The target is a PadR family transcriptional regulator from Saccharomonospora viridis.

Target sequence: METSQLLKGVLDLAVLAVLRHEDGYGYDVVRRLRKAGLDEVGDASVYGTLRRLYKAGLLTTYVVASEEGPHRKYYSLNELGRARFVESAKTWRGFAATMERLLGEEL

Starting binder: SDSERREILRRILEILEEIFAILEQMVDEAEENGSGPDSKEIIEILFEMMSIVDQLRDEVRAEL

Predicted complex (target, then binder):
């Protein structure tokens, strides 16, 4: 089974985790996910996830001015997004512990 | 000249920013007007184009 199929269920959490660490624009998030080892994630999936999280009220956007060129839009977790990250991370850890037991590994 | 080169690159960044905004608007419209399988495919293509535009902006900015 490909890693991408497993990731579909947790991509929201992965994107929240990246933004929890540092704000980013769309492709910056793609790069950070791949650097973390999720190199099979599709660009469209990340942009769609960012849009879905934004429309759910979990992200805000702002524009960063640059002396060298026009502004770029960044995504940031708002208070609701940070709360969703904590809740989802907790759910993931419980699920992971259950899966480790089913697979016969100790935590 | 280097000054002219940098000015051209800044204008390219402005165009890329406008293209990105247009792509965002097209996603908004596709979501509002369509609910069929073609809508989903079009939206995925638009997201791929937004990624390409972001990457182009990175490359042009690195040349400044």
């Amino acid at each position: 089974m490909e890693t991408s199929q497993l990731l579909k269920g947790v991509l929201d959490l992965a994107v929240l985790a990246v933004l929890r660490h540092e704000d980013g624009y769309g492709y910056d998030v793609v790069r950070r996910l791949r650097k973390a080892g999720l190199d099979e994630v599709g660009d469209a999936s990340v942009y769609g996830t960012l849009r879905r999280l934004y429309k759910a009220g979990l992200l805000t956007t702002y524009v960063v001015a640059s002396e060298e060129g026009p502004h770029r839009k960044y995504y940031s977790l708002n208070e609701l997004g940070r709360a969703r990250f904590v809740e989802s991370a907790k759910t993931w850890r419980g699920f992971a512990a259950t899966m480790e037991r089913l697979l016969g590994e100790e935590l | 000249s280097d000054s002219e080169r940098r000015e051209i690159l800044r204008r390219i960044l402005e165009i890329l920013e406008e293209i990105f905004a247009i792509l965002e608007q097209m996603v908004d419209e596709a979501e509002e007007n369509g609910s069929g399988p073609d809508s989903k495919e079009i939206i995925e293509i638009l997201f791929e184009m937004m990624s390409i535009v972001d990457q182009l902006r990175d490359e042009v900015r690195a040349e400044l």

None of these binders has been made or tested in a laboratory; their structures and binding outcomes are all predictions.

What happens when the binder takes A21D in helix 1 and E48N in helix 2? A21 has no lasting contact with the target, while E48 rests against the target's A44, hydrogen-bonds to its backbone and lies near its negatively charged D43.

Prediction: The design ranks higher than the start and becomes the baseline. N48 keeps the backbone hydrogen bond, and D21 finds no regular partner. Removing a negative charge beside D43 plausibly eases repulsion, though the two edits are not tried separately.

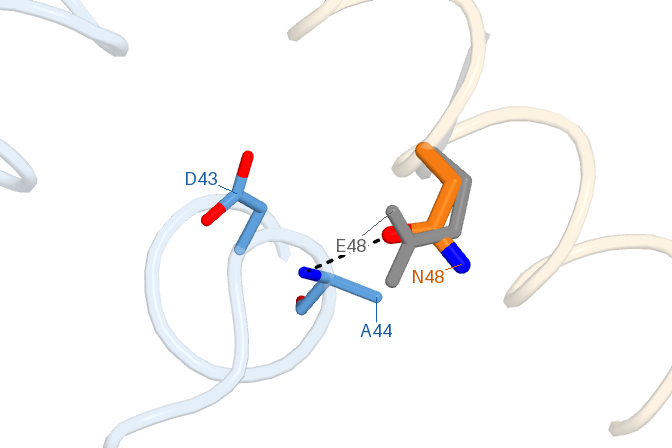
Binder edit E48N beside target D43 and A44, with the old side chain gray, the new one orange and target residues blue. These views use one predicted model apiece and draw its polar contacts as dashes; the text counts only contacts that most of the models share.

How does the binder respond to N48M and D58W in helix 2, with L64S at its tail? N48 bonds to the backbone of target A44, and L64 grazes target E68. D58 lies against and hydrogen-bonds to target Y25, and forms salt bridges with target R31 and R72.

Prediction: It ranks far lower than the baseline and cannot be placed reliably on the target. Replacing an acid held by two arginines with a bulky, neutral ring is a likely cost, but the other edits may contribute.

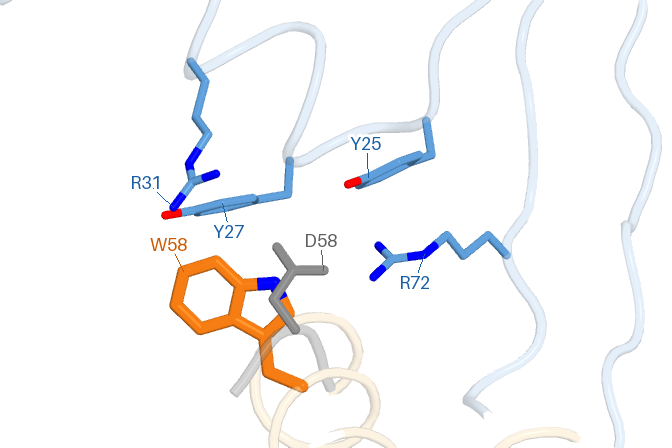
D58W with target Y25, Y27, R31 and R72.

What about S51Y alone? This small helix 2 serine sits against the target's D43 and Y47 and hydrogen-bonds to D43.

Prediction: A far weaker binder is expected, and no dependable bound arrangement emerges. Tyrosine still offers a hydroxyl, but its ring probably cannot fit where the helix runs so close to the target.

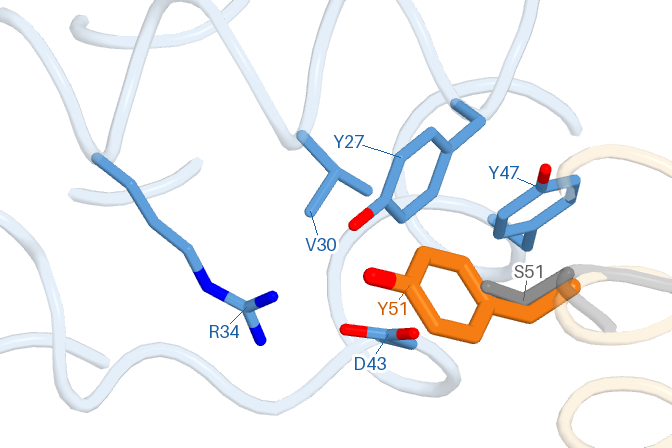
S51Y laid onto the earlier design's pose, with target Y27, V30, R34, D43 and Y47.

Suppose the edits are D28N in helix 1 and R57K in helix 2: what follows? Binder D28 forms a salt bridge with target R51. R57 hydrogen-bonds to the backbone of target H71 and leans on target R72, despite their shared positive charge.

Prediction: This design ranks far lower. N28 holds R51 by a hydrogen bond in place of the salt bridge, while K57 loses the H71 bond and only brushes R72. Elsewhere, binder E14 and D58 lose their packing against target P70 and Y25 respectively, and binder R61 loses its bond to target S66. Together, two conservative edits seem to loosen much of the interface.

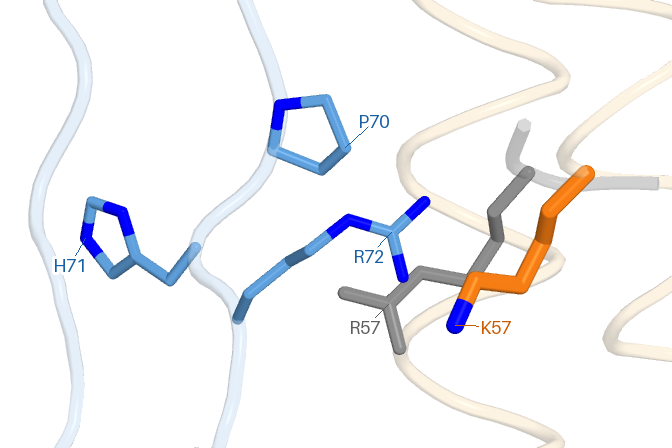
R57K with target P70, H71 and R72.

Where does F47H leave the binder? Its F47, in helix 2, nestles against the target's A44, Y47, G48 and R51.

Prediction: The design ranks far below the baseline, with its placement uncertain. Histidine is smaller and more polar than phenylalanine, and probably covers this patch poorly.

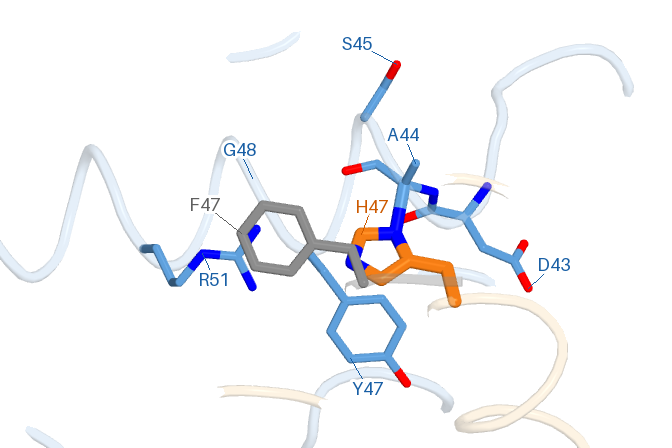
F47H among target D43, A44, S45, Y47, G48 and R51.

What comes of pairing E24Q in helix 1 with Q55L in helix 2? E24 forms a salt bridge with target K73, and Q55 lies against target Y27.

Prediction: The result is expected to be a much weaker binder. L55 still meets Y27, but Q24 only skims target R51 and K73. The lost charge pair is the most visible explanation, although a cost from leucine cannot be excluded.

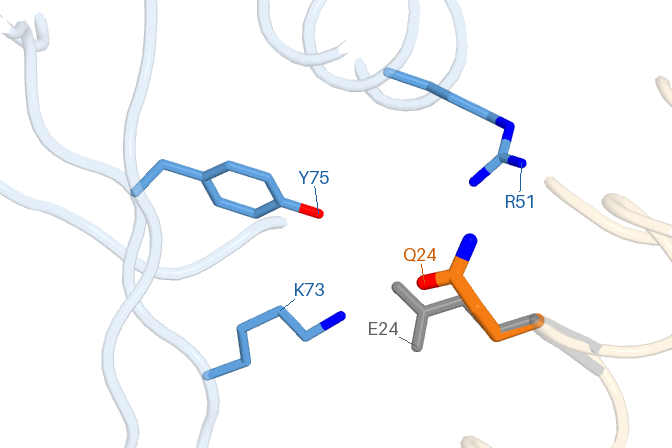
E24Q with target R51, K73 and Y75.

How does E17S fare? The binder's E17, in helix 1, rests on target P70.

Prediction: It ranks higher, and E17S joins the baseline. Serine touches P70 too, so the contacts do not explain the gain. Perhaps a small, neutral group is easier to accommodate beside proline than a long, charged one.

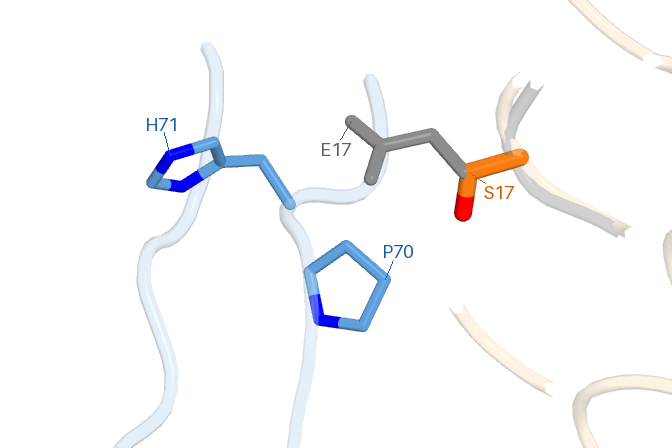
E17S beside target P70 and H71.

What if helix 2 takes S51E and Q55M together? Binder S51 hydrogen-bonds to target D43 and fits against it and target Y47, while Q55 touches target Y27.

Prediction: The design ranks much lower. M55 stays on Y27, and E51 meets Y27 and Y47 and gains a salt bridge to target R34. However, the D43 bond disappears, as do binder N48's bond to target A44 and binder R57's packing against target R72. A longer, acidic side chain near D43 may shift the helix, though the methionine's share is unknown.

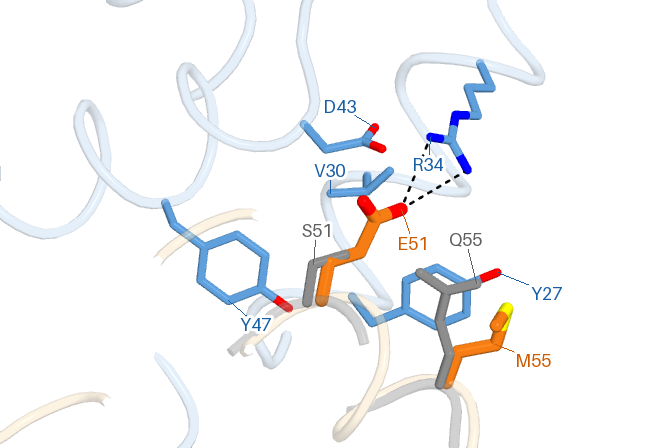
S51E and Q55M with target Y27, V30, R34, D43 and Y47.

What does D54W do in helix 2? The aspartate lies against target Y25 and Y27, and hydrogen-bonds to the Y27 backbone and to target Y47.

Prediction: This is expected to be a far weaker binder, and it has no convincing modelled position on the target. Tryptophan cannot accept hydrogen bonds as a carboxylate does, and probably crowds the site.

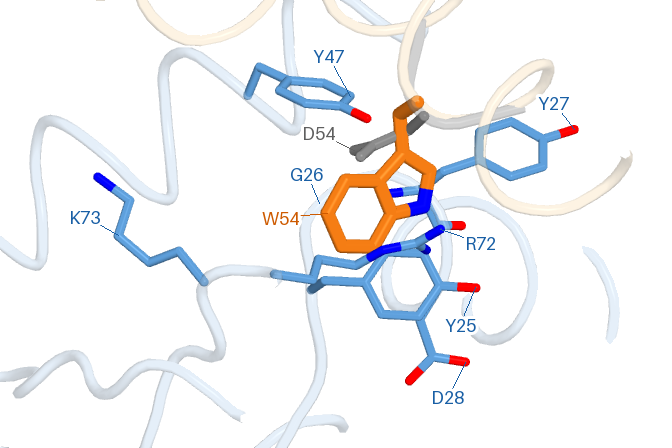
D54W laid onto the earlier design's pose, with target Y25, G26, Y27, D28, Y47, R72 and K73.

And R6Y with D28E, both in helix 1? Each original residue forms a salt bridge, R6 with target E68 and D28 with target R51.

Prediction: The pair ranks far lower, leaving no trustworthy complex to inspect. Tyrosine removes a charge, and glutamate moves one farther from the helix; either could upset its pairing.

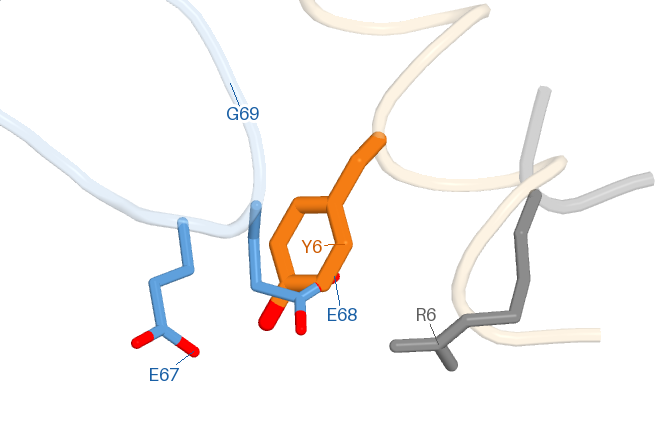
R6Y laid onto the earlier design's pose, with target E67, E68 and G69.

Which way do N33A in helix 1 and R57F in helix 2 move the design? N33 makes no persistent target contact, and R57 presses against the similarly charged target R72.

Prediction: A stronger binder is expected, and both edits enter the baseline. A33 also lacks a partner, while F57 lies against target P70 and R72; binder D54 loses its packing against target Y25. The ring plausibly supplies contact without charge repulsion, though N33A could also help, since alanine favors helices.

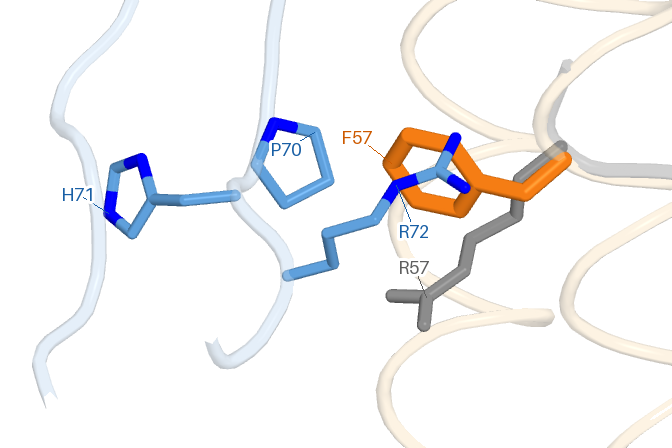
R57F with target P70, H71 and R72.

What is the effect of R10Y and F20Y in helix 1, plus R61S in helix 2? R10 lies along target E68 and forms a salt bridge with it, and F20 rests on target Y47. R61 hydrogen-bonds to target S66 and the E68 backbone.

Prediction: The design ranks higher, so all three edits carry forward. Y10 spans target E68 and P70, Y20 makes only glancing contact with target Y47 and Y75, and S61 has no stable partner. Binder S17 moves from P70 to target H71, and binder D21 now hydrogen-bonds to H71. These gains may outweigh the lost polar contacts, but no single edit can be credited.

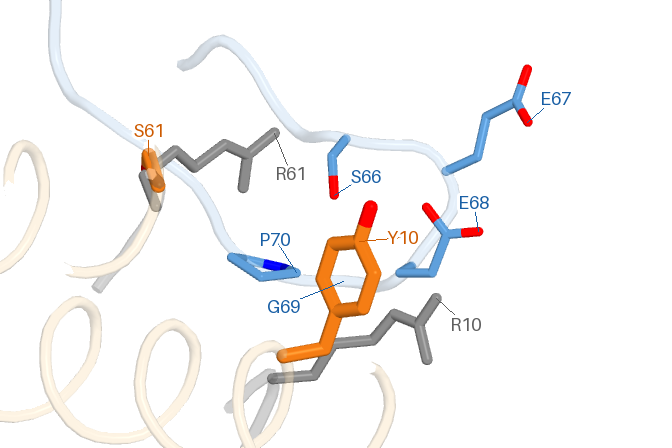
R10Y and R61S with target S66, E67, E68, G69 and P70.

How do L13G and E24D, both in helix 1, compare with this baseline? L13 touches target P70, and E24 lies against target K73 and forms a salt bridge with it.

Prediction: They rank lower. G13 scarcely reaches P70, while D24 forms salt bridges with target R51 and K73. Binder Y10 loses P70, and binder D54 regains target Y25 but loses a salt bridge to target R72. Thinner packing around the proline, or glycine's flexibility in a helix, may outweigh the new contacts.

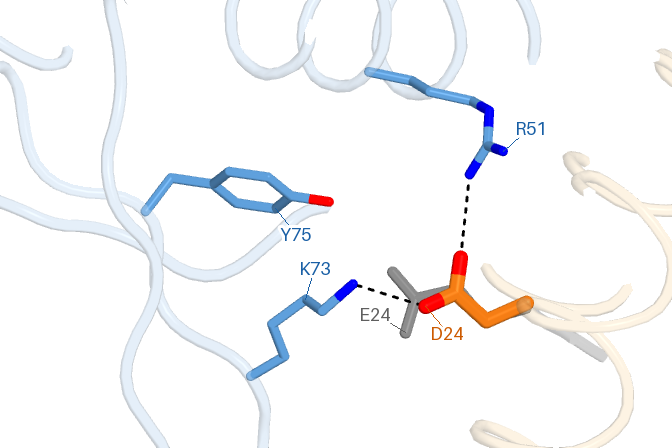
E24D with target R51, K73 and Y75.

What follows from E14M in helix 1 and F57Y in helix 2? Both original residues touch target P70, and F57 also meets target R72.

Prediction: The design ranks about level with the baseline, and neither edit is kept. M14 covers target G69 as well as P70, while Y57 retains only R72. A gain and a loss may cancel, or both may matter little.

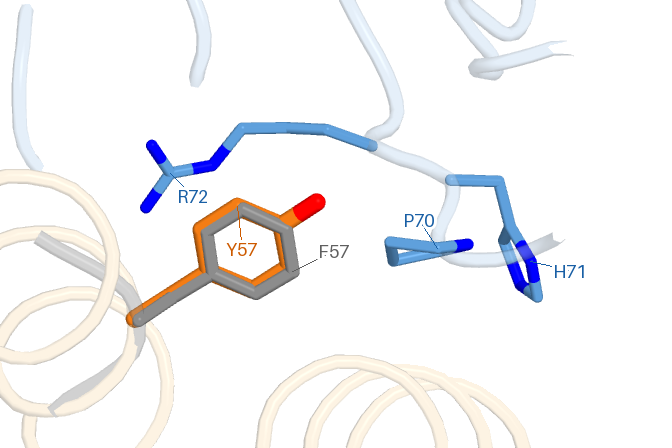
F57Y with target P70, H71 and R72.

What if F57Y comes with D54G instead? F57 contacts target P70 and R72. D54 rests on target Y27, hydrogen-bonds to its backbone and to target Y47, and holds R72 through both a salt bridge and a backbone hydrogen bond.

Prediction: This design is expected to be a weaker binder. G54 keeps only its backbone bond to R72, and Y57 again loses P70. Binder Y20 settles against target Y47, while binder E24 loses its packing against target K73. The missing aspartate contacts are the likelier cause, although D54G is not tried alone.

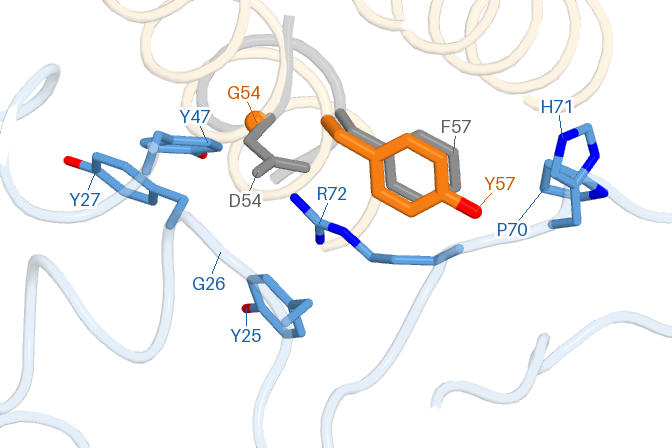
D54G and F57Y with target Y25, G26, Y27, Y47, P70, H71 and R72.

How does F47H behave on the present baseline? Binder F47 still sits against target A44, Y47, G48 and R51.

Prediction: Once more it ranks far lower. H47 keeps A44 and Y47 but loses G48 and R51, and binder Y10 comes away from target E68. This supports the inference that the patch needs a larger, nonpolar ring.

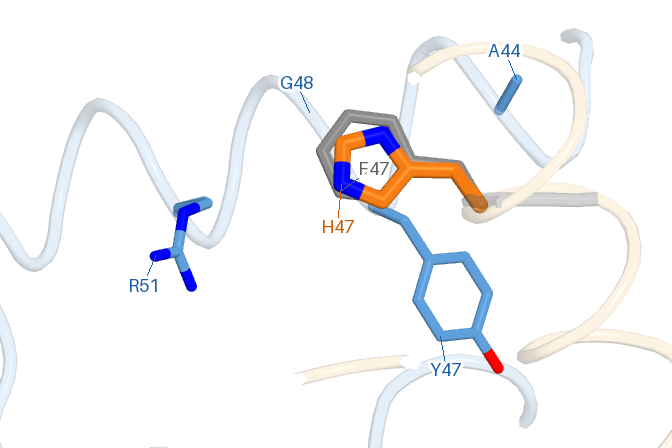
F47H with target A44, Y47, G48 and R51.

What does D54F bring? Binder D54 has its hydrogen bonds to target Y27, Y47 and R72, along with the Y27 packing and R72 salt bridge.

Prediction: A much weaker binder is expected, with no well-defined docking position. Both aromatic replacements here cost more than the design containing glycine, suggesting that crowding adds to the loss of polar contacts.

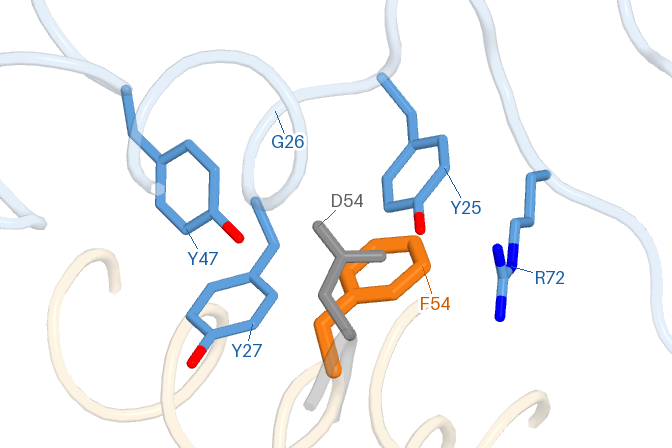
D54F with target Y25, G26, Y27, Y47 and R72.

The best design overall carries R10Y, E17S, F20Y, A21D, N33A, E48N, R57F and R61S. It ranks far higher than the start, and its interface is predicted with confidence.

Final binder: SDSERREILYRILEILSEIYDILEQMVDEAEEAGSGPDSKEIIEILFNMMSIVDQLFDEVSAEL

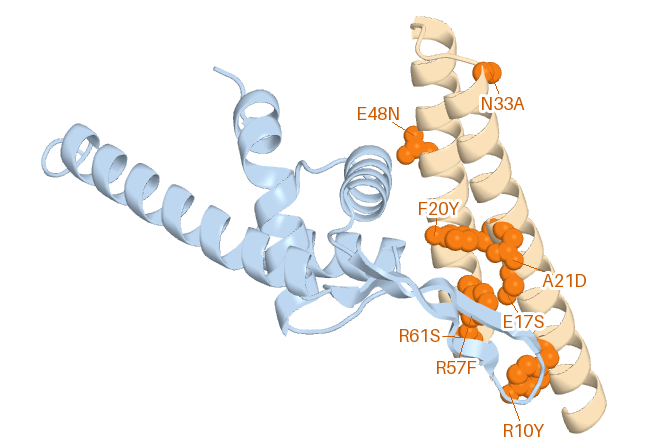
The whole final complex, with the target pale blue, the binder pale orange and side chains that differ from the start as orange spheres.

What, then, does this target want from a binder? The predictions most clearly favor three residues in helix 2, each probed by single edits. These are phenylalanine at 47 against target A44, Y47, G48 and R51; a small serine at 51 bonding to target D43; and aspartate at 54 linking target Y27, Y47 and R72. In helix 1, a single edit also favors serine over glutamate at 17.

With less certainty, because the edits come in groups, the predictions favor surrounding target P70 with binder Y10, L13 and F57, and placing a neutral asparagine at 48 near target D43. They also favor acids facing the target's basic residues: binder E24 toward K73, D28 toward R51, and D58 toward R31 and R72. Binder D21 adds a modelled hydrogen bond to target H71.

The predictions argue against bulky rings at binder positions 51 and 54 and histidine at 47. More tentatively, they discourage neutralizing the acids that form salt bridges, putting glycine at 13, or setting like charges beside the target's D43 and R72.